# Substitutions in a minibinder against bleomycin resistance protein

The target was the bleomycin resistance protein from Pseudomonadota.

Target sequence: MASILDTNHTSFTVSDLDRSIAFFQEVLGFEVTSKAPRAPEVIERVTGIKGARVMIAYVRGPGHSIELIEYSGPDDRTGVRPRACDTGFCHLAYDVTGLDELIEASAVHGVTAEGEIITVDQGPNAGARIVYLRDRDGITFELIEKPA

Starting binder sequence: GKLTDEELKKLINEAYEIVEKFDDEKFEKAKKLMNEEFKEKGYIHNDKQDIFNNILYLTIEKGVKIKELKKFFGV

Predicted complex (target, then binder):
């Protein structure tokens, strides 16, 4: 019988692995649990991308690990930055404390707000503050500061 | 070059056999040795999967013989 057992990880392709690691580690407080290349022959077969070469890191945060992959081949790679309204867009959402401090620290790493900070007026999350932050690759973080 | 499917499968099996021989003590030694070896490159290996992946990388990409990897890990 086929079934899903657990969430293993979420993965993002990034343009600069060390920059992404630094944000997750230094701002979000995640632990770097691995960082190493993979054999190109294996990566080519898994991805179906001829010429694929990678460096892969894992950062462990609450819930599950984030996999970060920097490709160094093929040469015809492109960057895309889908907007929140574009099909295929996704983001990570985290409950946080110290939202203003996180926003300031994130900006040092080039992870900045796309819109306004909003305050939830009603409901079980009344008083919460919410913001979308986005890195240079288009990876988007929704930070939700619960009321004190 | 490129490996045939059978050649790749053989290397994968050989790499797995190395890691499969690790009890807890050998695993901790292997982790320490591998992280020391790659310290200047900034690589981090934490679990058996990481060590397995790096054995594959070394043999497939860097041409390190399985025999030498067994000697390095004491298996």
């Amino acid at each position: 019988m086929a079934s899903i057992l657990d969430t293993n990880h979420t993965s993002f392709t990034v343009s600069d692995l060390d920059r992404s690691i630094a944000f997750f580690q230094e701002v979000l407080g995640f632990e770097v649990t691995s960082k190493a290349p993979r054999a190109p022959e294996v990566i080519e077969r898994v991805t179906g991308i001829k010429g694929a070469r990678v460096m892969i890191a894992y950062v462990r945060g609450p819930g599950h690990s984030i996999e970060l992959i920097e490709y160094s081949g093929p040469d015809d790679r492109t960057g895309v930055r889908p907007r929140a309204c574009d099909t295929g867009f996704c983001h990570l959402a985290y409950d946080v404390t110290g939202l203003d401090e996180l926003i300031e620290a994130s900006a040092v790493h080039g992870v900045t707000a796309e819109g306004e900070i909003i305050t939830v007026d009603q409901g079980p999350n009344a008083g919460a503050r919410i913001v979308y932050l986005r890195d240079r690759d288009g990876i988007t973080f929704e930070l939700i500061e619960k009321p004190a | 070059g490129k490996l045939t499917d059978e050649e790749l499968k053989k290397l994968i099996n050989e790499a797995y056999e190395i890691v499969e021989k690790f009890d807890d003590e050998k695993f901790e030694k292997a982790k320490k040795l591998m992280n020391e070896e790659f310290k200047e490159k900034g690589y981090i290996h934490n679990d058996k999967q990481d060590i397995f992946n790096n054995i594959l990388y070394l043999t497939i990409e860097k041409g390190v013989k399985i025999k030498e990897l067994k000697k390095f890990f004491g298996v």

All structures and effects described here were computed, and none was confirmed by experiment.

1. Introduced together into the binder, asparagine in place of Tyr43 and tyrosine in place of Leu56 gave a much lower predicted affinity. Tyr43, in a loop, had packed against the target's Pro37 and Met55, while Leu56, in helix 3, had only grazed its Ala39. The variant could not be placed reliably, and either substitution may have been responsible. The starting design remained the parent, meaning the best design so far.

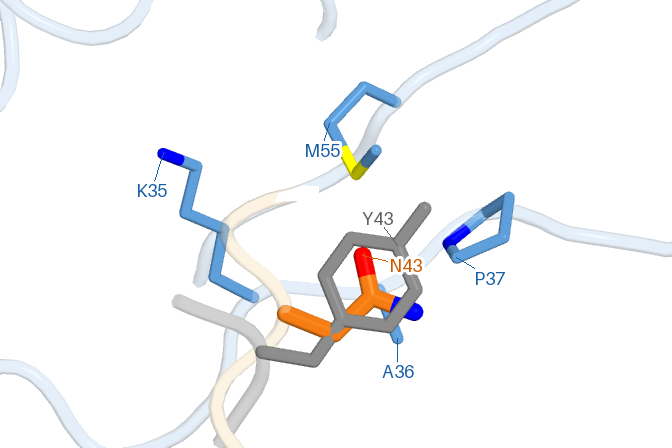
Asparagine in place of Tyr43 near target Lys35, Ala36, Pro37 and Met55, with the old side chain gray, the new one orange and target residues blue. Only one of the repeated predictions is pictured each time, with dashes for its possible hydrogen bonds; the text follows the consensus of the predictions, so the two can differ.

2. Here is what histidine in place of Asn46 and leucine in place of Glu61 did to the binder: they sharply lowered predicted affinity. Loop residue Asn46 had only brushed the target's Thr33, but Glu61, in helix 3, had lain against target Pro40 and formed a salt bridge with Arg53. Leucine cannot form that bridge, although with no dependable model of the complex, its share of the loss was unclear. Both substitutions were dropped.

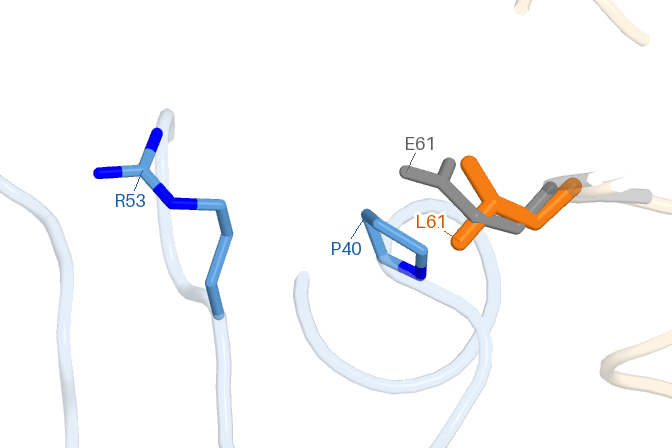
Leucine in place of Glu61, with target Pro40 and Arg53.

3. Against the parent, the variant with glutamine in place of Ile44 lost on predicted affinity. This loop residue had packed on Val32 and Ser34 in a target strand, with a backbone-to-backbone hydrogen bond to Lys35. Glutamine preserved that bond and the Ser34 contact, but traded packing on Val32 for a hydrogen bond to its backbone. A polar bond apparently did not repay the lost hydrophobic contact, and isoleucine stayed.

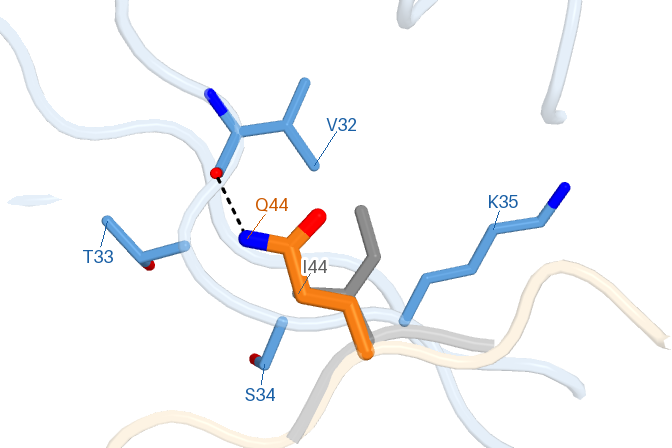
Glutamine in place of Ile44, with target Val32, Thr33, Ser34 and Lys35.

4. Placed in the binder alone, arginine in place of Glu61 gave a reduced predicted affinity. Arginine still rested on the target's Pro40, and binder Tyr57 gained contact with Ala39, but the salt bridge to target Arg53 disappeared. An acid probably suited this positively charged neighbor better than another base did. Glu61 was retained.

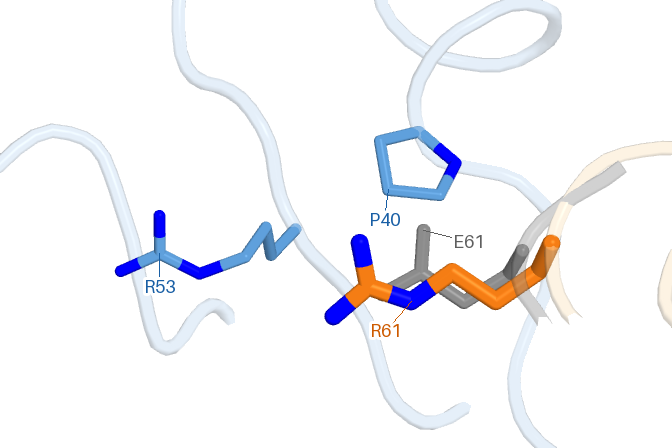
Arginine in place of Glu61, with target Pro40 and Arg53.

5. Here is what glutamate in place of Gly42 did: it lowered predicted affinity. Both residues made only marginal contact with the target's Lys35, so the contacts did not explain the loss. Glycine permits backbone angles that other residues resist, and this binder loop may have needed them. The parent was unchanged.

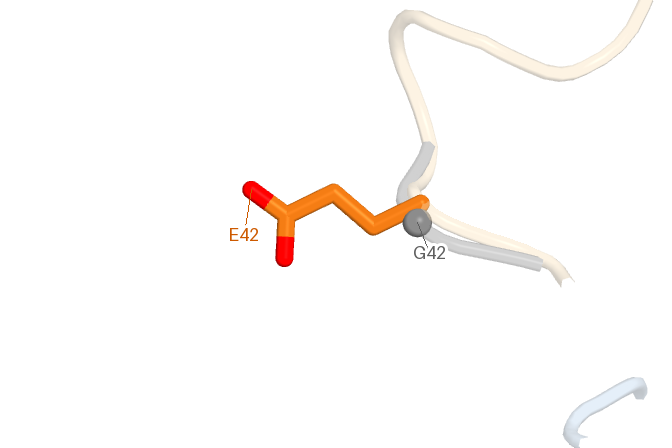
Glutamate in place of Gly42, with no target residue close enough to be drawn.

6. Compared with the parent, the variant with glutamine in place of Leu8 and tyrosine in place of Leu56 lost heavily on predicted affinity. Leu8, in helix 1, had packed against the target's Arg45, whose long side chain offers a partly nonpolar surface. No trustworthy binding arrangement emerged, and the pair was discarded. Tyrosine at binder position 56 had also featured in step 1, which made its bulk suspect, though it was never tested alone.

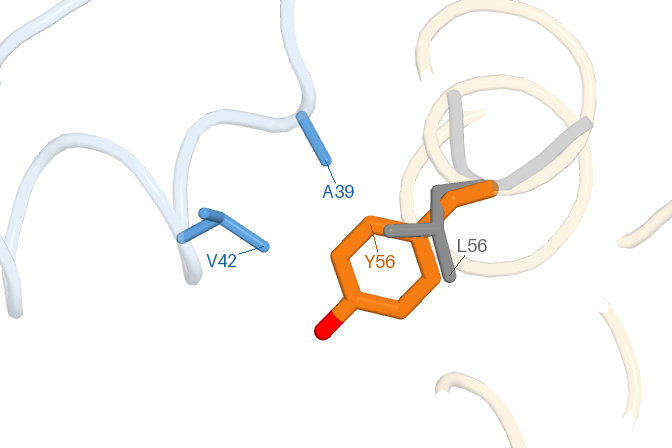
Tyrosine in place of Leu56 near target Ala39 and Val42, with the variant laid onto the earlier design's pose.

7. Introduced into the binder, arginine in place of both Tyr43 and Leu56 gave a severely compromised predicted affinity. The complex again could not be modelled with confidence. Charged side chains had replaced residues facing the target's nonpolar Pro37, Met55 and Ala39, a plausible mismatch, but the two effects could not be separated. Neither arginine was kept.

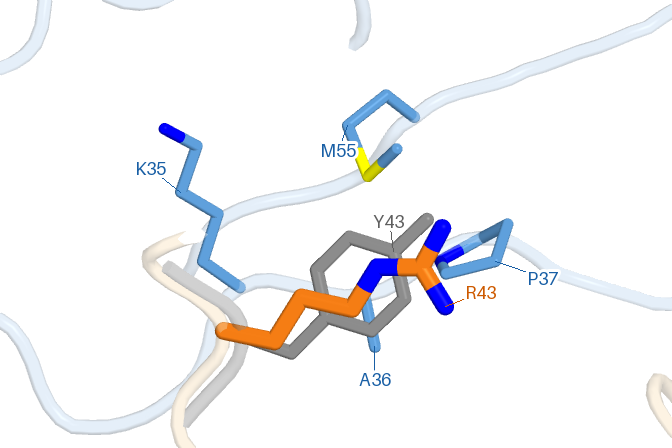
Arginine in place of Tyr43, with target Lys35, Ala36, Pro37 and Met55.

8. Here is what phenylalanine in place of Tyr57 did: it left predicted affinity about the same. Either ring, projecting from helix 3, packed on the target's Pro37 and Arg38, and in the variant binder Tyr43 also reached Ala36. The hydroxyl therefore seemed dispensable, with the ring supplying the useful contact. Without a clear gain, tyrosine stayed.

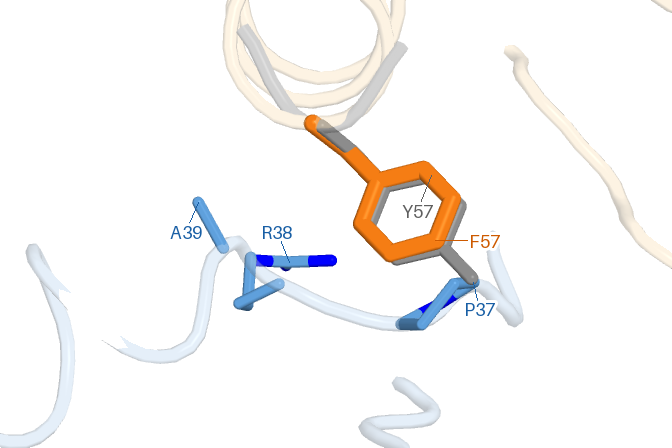
Phenylalanine in place of Tyr57, with target Pro37, Arg38 and Ala39.

9. Against the parent, the variant with glutamate in place of Lys41 roughly tied on predicted affinity. Neither side chain at this position in binder helix 2 touched the target consistently, which probably explains why reversing the charge mattered so little. Lysine was retained.

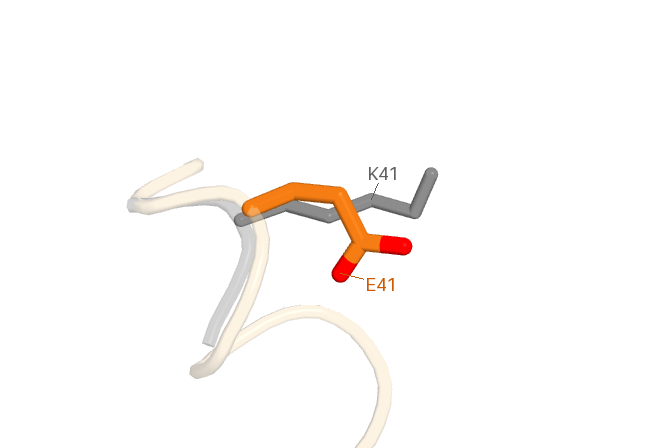
Glutamate in place of Lys41, with no target residue near enough to be shown.

10. Together, leucine in place of Gly1 and isoleucine in place of Leu56 gave a predicted affinity that was essentially conserved. Where the terminal glycine had skimmed target Glu41, leucine packed on Glu41, Glu44 and Arg45. Ile56 only grazed target Ala39 and Val42. Elsewhere, binder Lys2 gained contact with Glu41 and binder Glu61 with Ala39, but Glu61 lost its salt bridge to Arg53. Gains and losses may have cancelled, and the pair was not adopted.

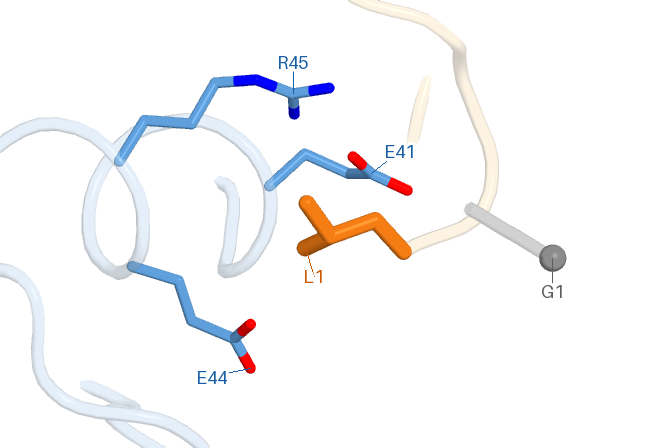
Leucine in place of Gly1 near target Glu41, Glu44 and Arg45, with the old binder laid onto the new pose.

11. Here is what asparagine in place of Leu3 and leucine in place of Ile60 did: they raised predicted affinity. Leu3, in the opening loop, had offered a backbone hydrogen bond to target Arg45. Asn3 kept it, packed on target Glu41, and hydrogen bonded to that residue through both backbone and side chain. In helix 3, Leu60 held the Ala39 contact but gave up Glu41, while binder Tyr43 gained target Ala36. The new polar bonds were a plausible cause, though neither substitution was isolated. This variant became the parent.

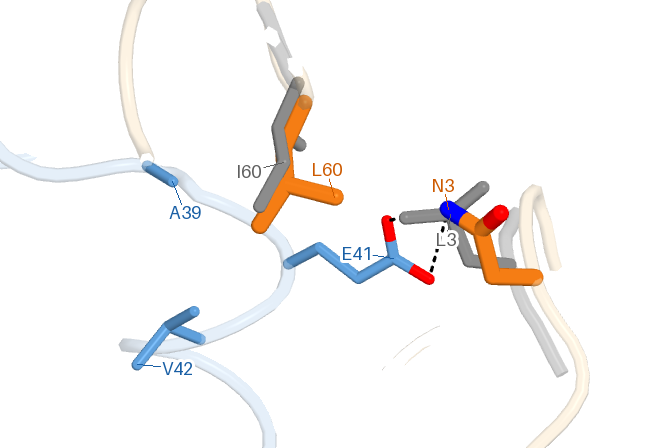
Asparagine in place of Leu3 and leucine in place of Ile60, with target Ala39, Glu41 and Val42.

12. Against the new parent, the variant with aspartate in place of Leu8 lost badly on predicted affinity. Packing on target Arg45 vanished, and the new carboxylate sat near the like charge of target Glu41. Binder Glu61 also ended up close to Glu41, and although Leu60 regained contact with that residue, Asn3 lost its hold on it. Repulsion and lost packing probably combined, so Leu8 stayed.

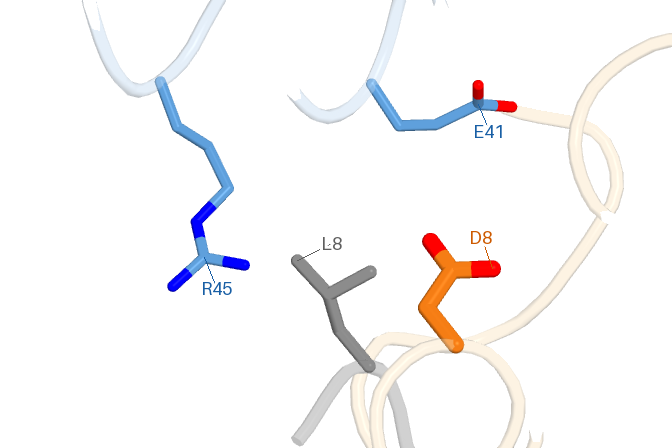
Aspartate in place of Leu8, with target Glu41 and Arg45.

13. Introduced into the binder, tyrosine in place of Asn3 gave a nearly unchanged predicted affinity. Tyrosine kept the backbone bond to target Arg45 and packed on Glu41, but made no hydrogen bonds to the latter. Binder Leu8 now also leaned on Glu41. Packing may have compensated, suggesting that those bonds were not essential. Asparagine was retained.

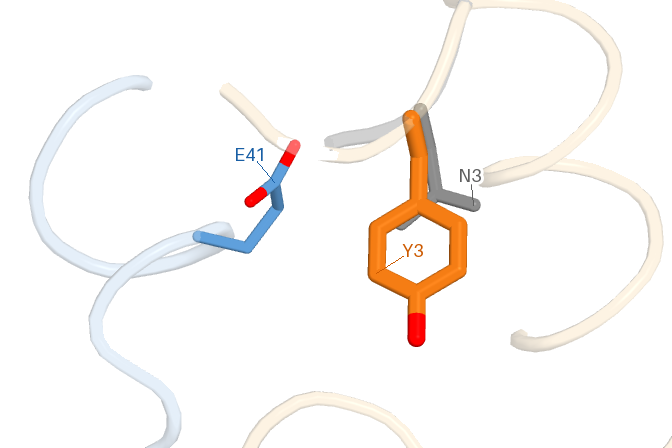
Tyrosine in place of Asn3, with target Glu41.

14. Here is what arginine in place of Tyr43 did on its own: it lowered predicted affinity. Tyrosine had covered the target's Ala36, Pro37 and Met55, whereas arginine held only Pro37. Binder Ile44 showed added packing on target Val32, evidently too little to compensate. A flexible, charged chain seemed a poor stand-in for a ring on this nonpolar patch, and it was rejected.

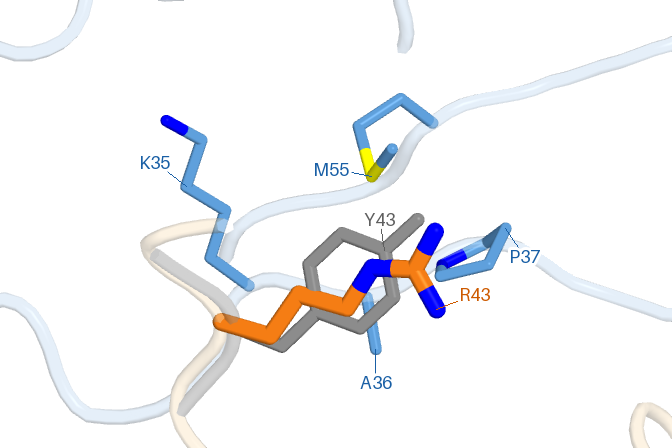
Arginine as the sole substitution in place of Tyr43, with target Lys35, Ala36, Pro37 and Met55.

15. Against the parent, the variant with phenylalanine in place of His45 won on predicted affinity. Histidine, in the same binder loop as Tyr43, had scarcely reached the target's Ala36, while phenylalanine packed against it. The larger, less polar ring was probably a better partner for alanine's methyl group. This variant became the parent.

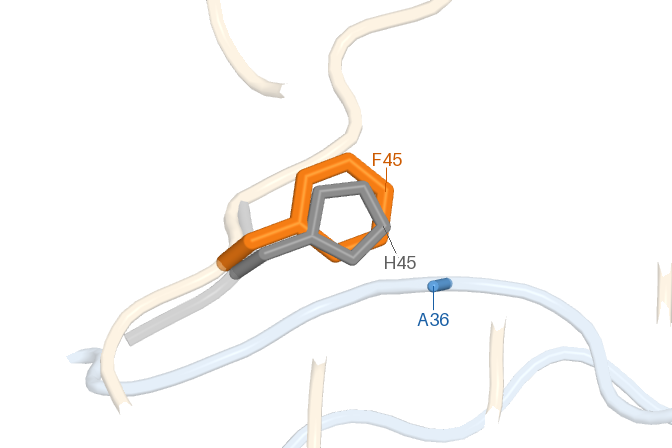
Phenylalanine in place of His45, with target Ala36.

16. Placed in the binder, glutamate in place of Tyr43 gave a weaker predicted affinity. It maintained contact with target Ala36 and Pro37 but, like arginine, lost Met55. Since both charges fared worse, the position likely needed an uncharged side chain broad enough to span the patch. Tyr43 stayed.

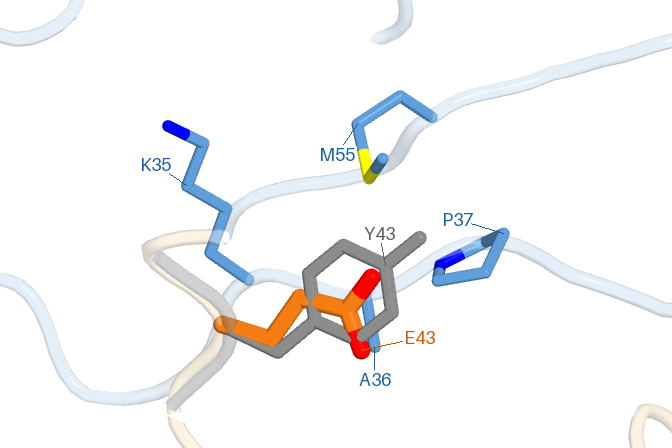
Glutamate in place of Tyr43, with target Lys35, Ala36, Pro37 and Met55.

17. Here is what asparagine in place of Lys2 did: it kept predicted affinity about level. Both residues, near the start of the binder chain, only brushed the target's Glu41. Lysine had formed no salt bridge there, so its charge apparently contributed little. The parent was kept.

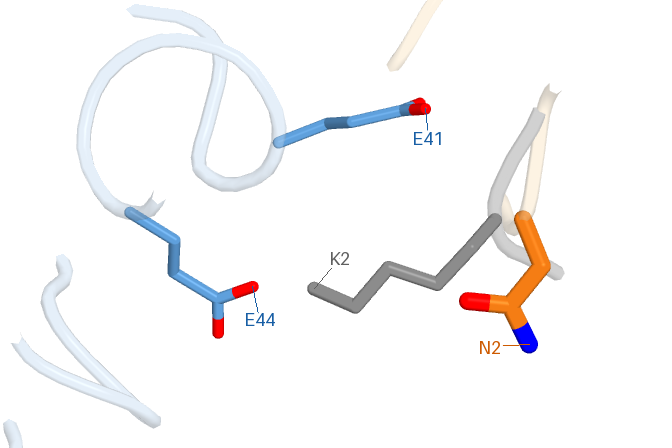
Asparagine in place of Lys2, with target Glu41 and Glu44.

18. Compared with the parent, the variant with leucine in place of Asp50 and aspartate in place of Tyr57 fell far behind on predicted affinity. Within helix 3, Asp50 had lightly touched target Thr33 and Ser34, while Tyr57 had lain on Pro37 and Arg38. The variant found no convincing position on the target and was discarded. Losing the ring was a likely cause, but the leucine could not be excluded.

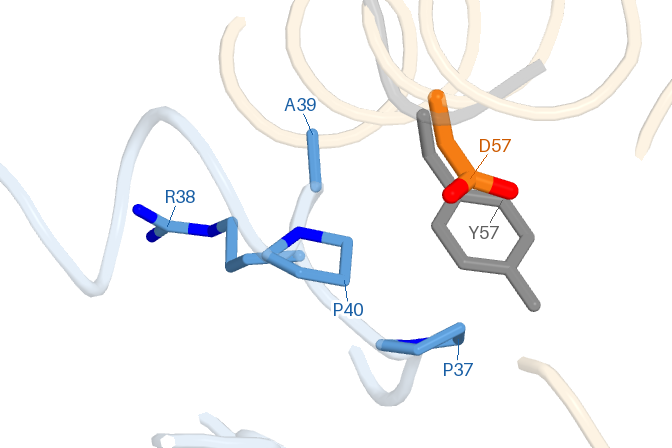
Aspartate in place of Tyr57, with target Pro37, Arg38, Ala39 and Pro40.

19. Introduced into the binder, methionine in place of Asn54 gave an improved predicted affinity. Asparagine at this helix 3 position had made no lasting contact, whereas methionine reached the target's Pro37, joining binder Tyr43 and Tyr57 around it. The longer, nonpolar chain probably buried more of the proline ring. The substitution was kept.

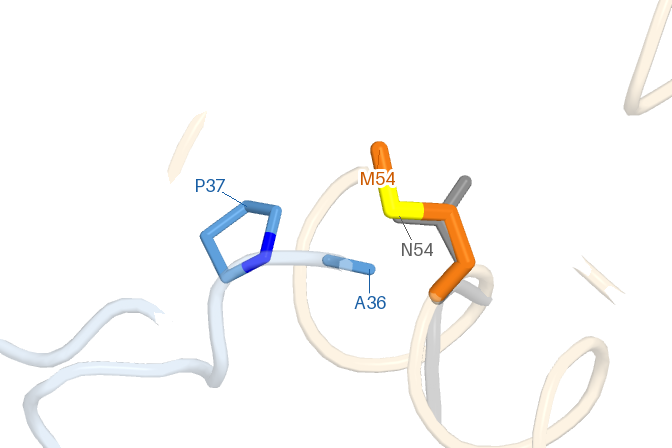
Methionine in place of Asn54, with target Ala36 and Pro37.

The best design came from step 19 and carried Asn3, Phe45, Met54 and Leu60. Its predicted affinity was far better than that of the starting binder, and its interface was modelled with confidence.

Final binder sequence: GKNTDEELKKLINEAYEIVEKFDDEKFEKAKKLMNEEFKEKGYIFNDKQDIFNMILYLTLEKGVKIKELKKFFGV

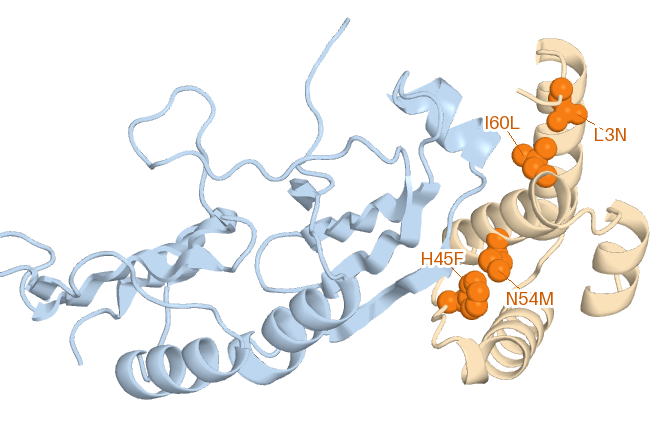
The whole final complex, with the target pale blue, the binder pale orange and side chains that differ from the start as orange spheres.

Overall, the predictions favored nonpolar coverage of the target's Ala36, Pro37 and Met55, using aromatic rings at binder positions 43, 45 and 57 and methionine at 54. Along the target strand, they favored hydrophobic Ile44 against Val32 and Ser34, with glycine retained at binder position 42. Near the target's Glu41 and Arg45, they preferred leucine at binder position 8 and accepted asparagine or tyrosine at 3. Binder Glu61, paired with target Arg53, did better than arginine. The final model also had binder Asp5 salt-bridged to Arg45, Asn53 against Arg38 and Leu60 against Ala39, though none was tested alone.

The predictions argued against either charge at binder position 43, glutamine at 44, and especially an acid at 8, beside the target's Glu41. Tyrosine or arginine at binder position 56 and aspartate at 57 also warranted caution, although they appeared only in paired substitutions.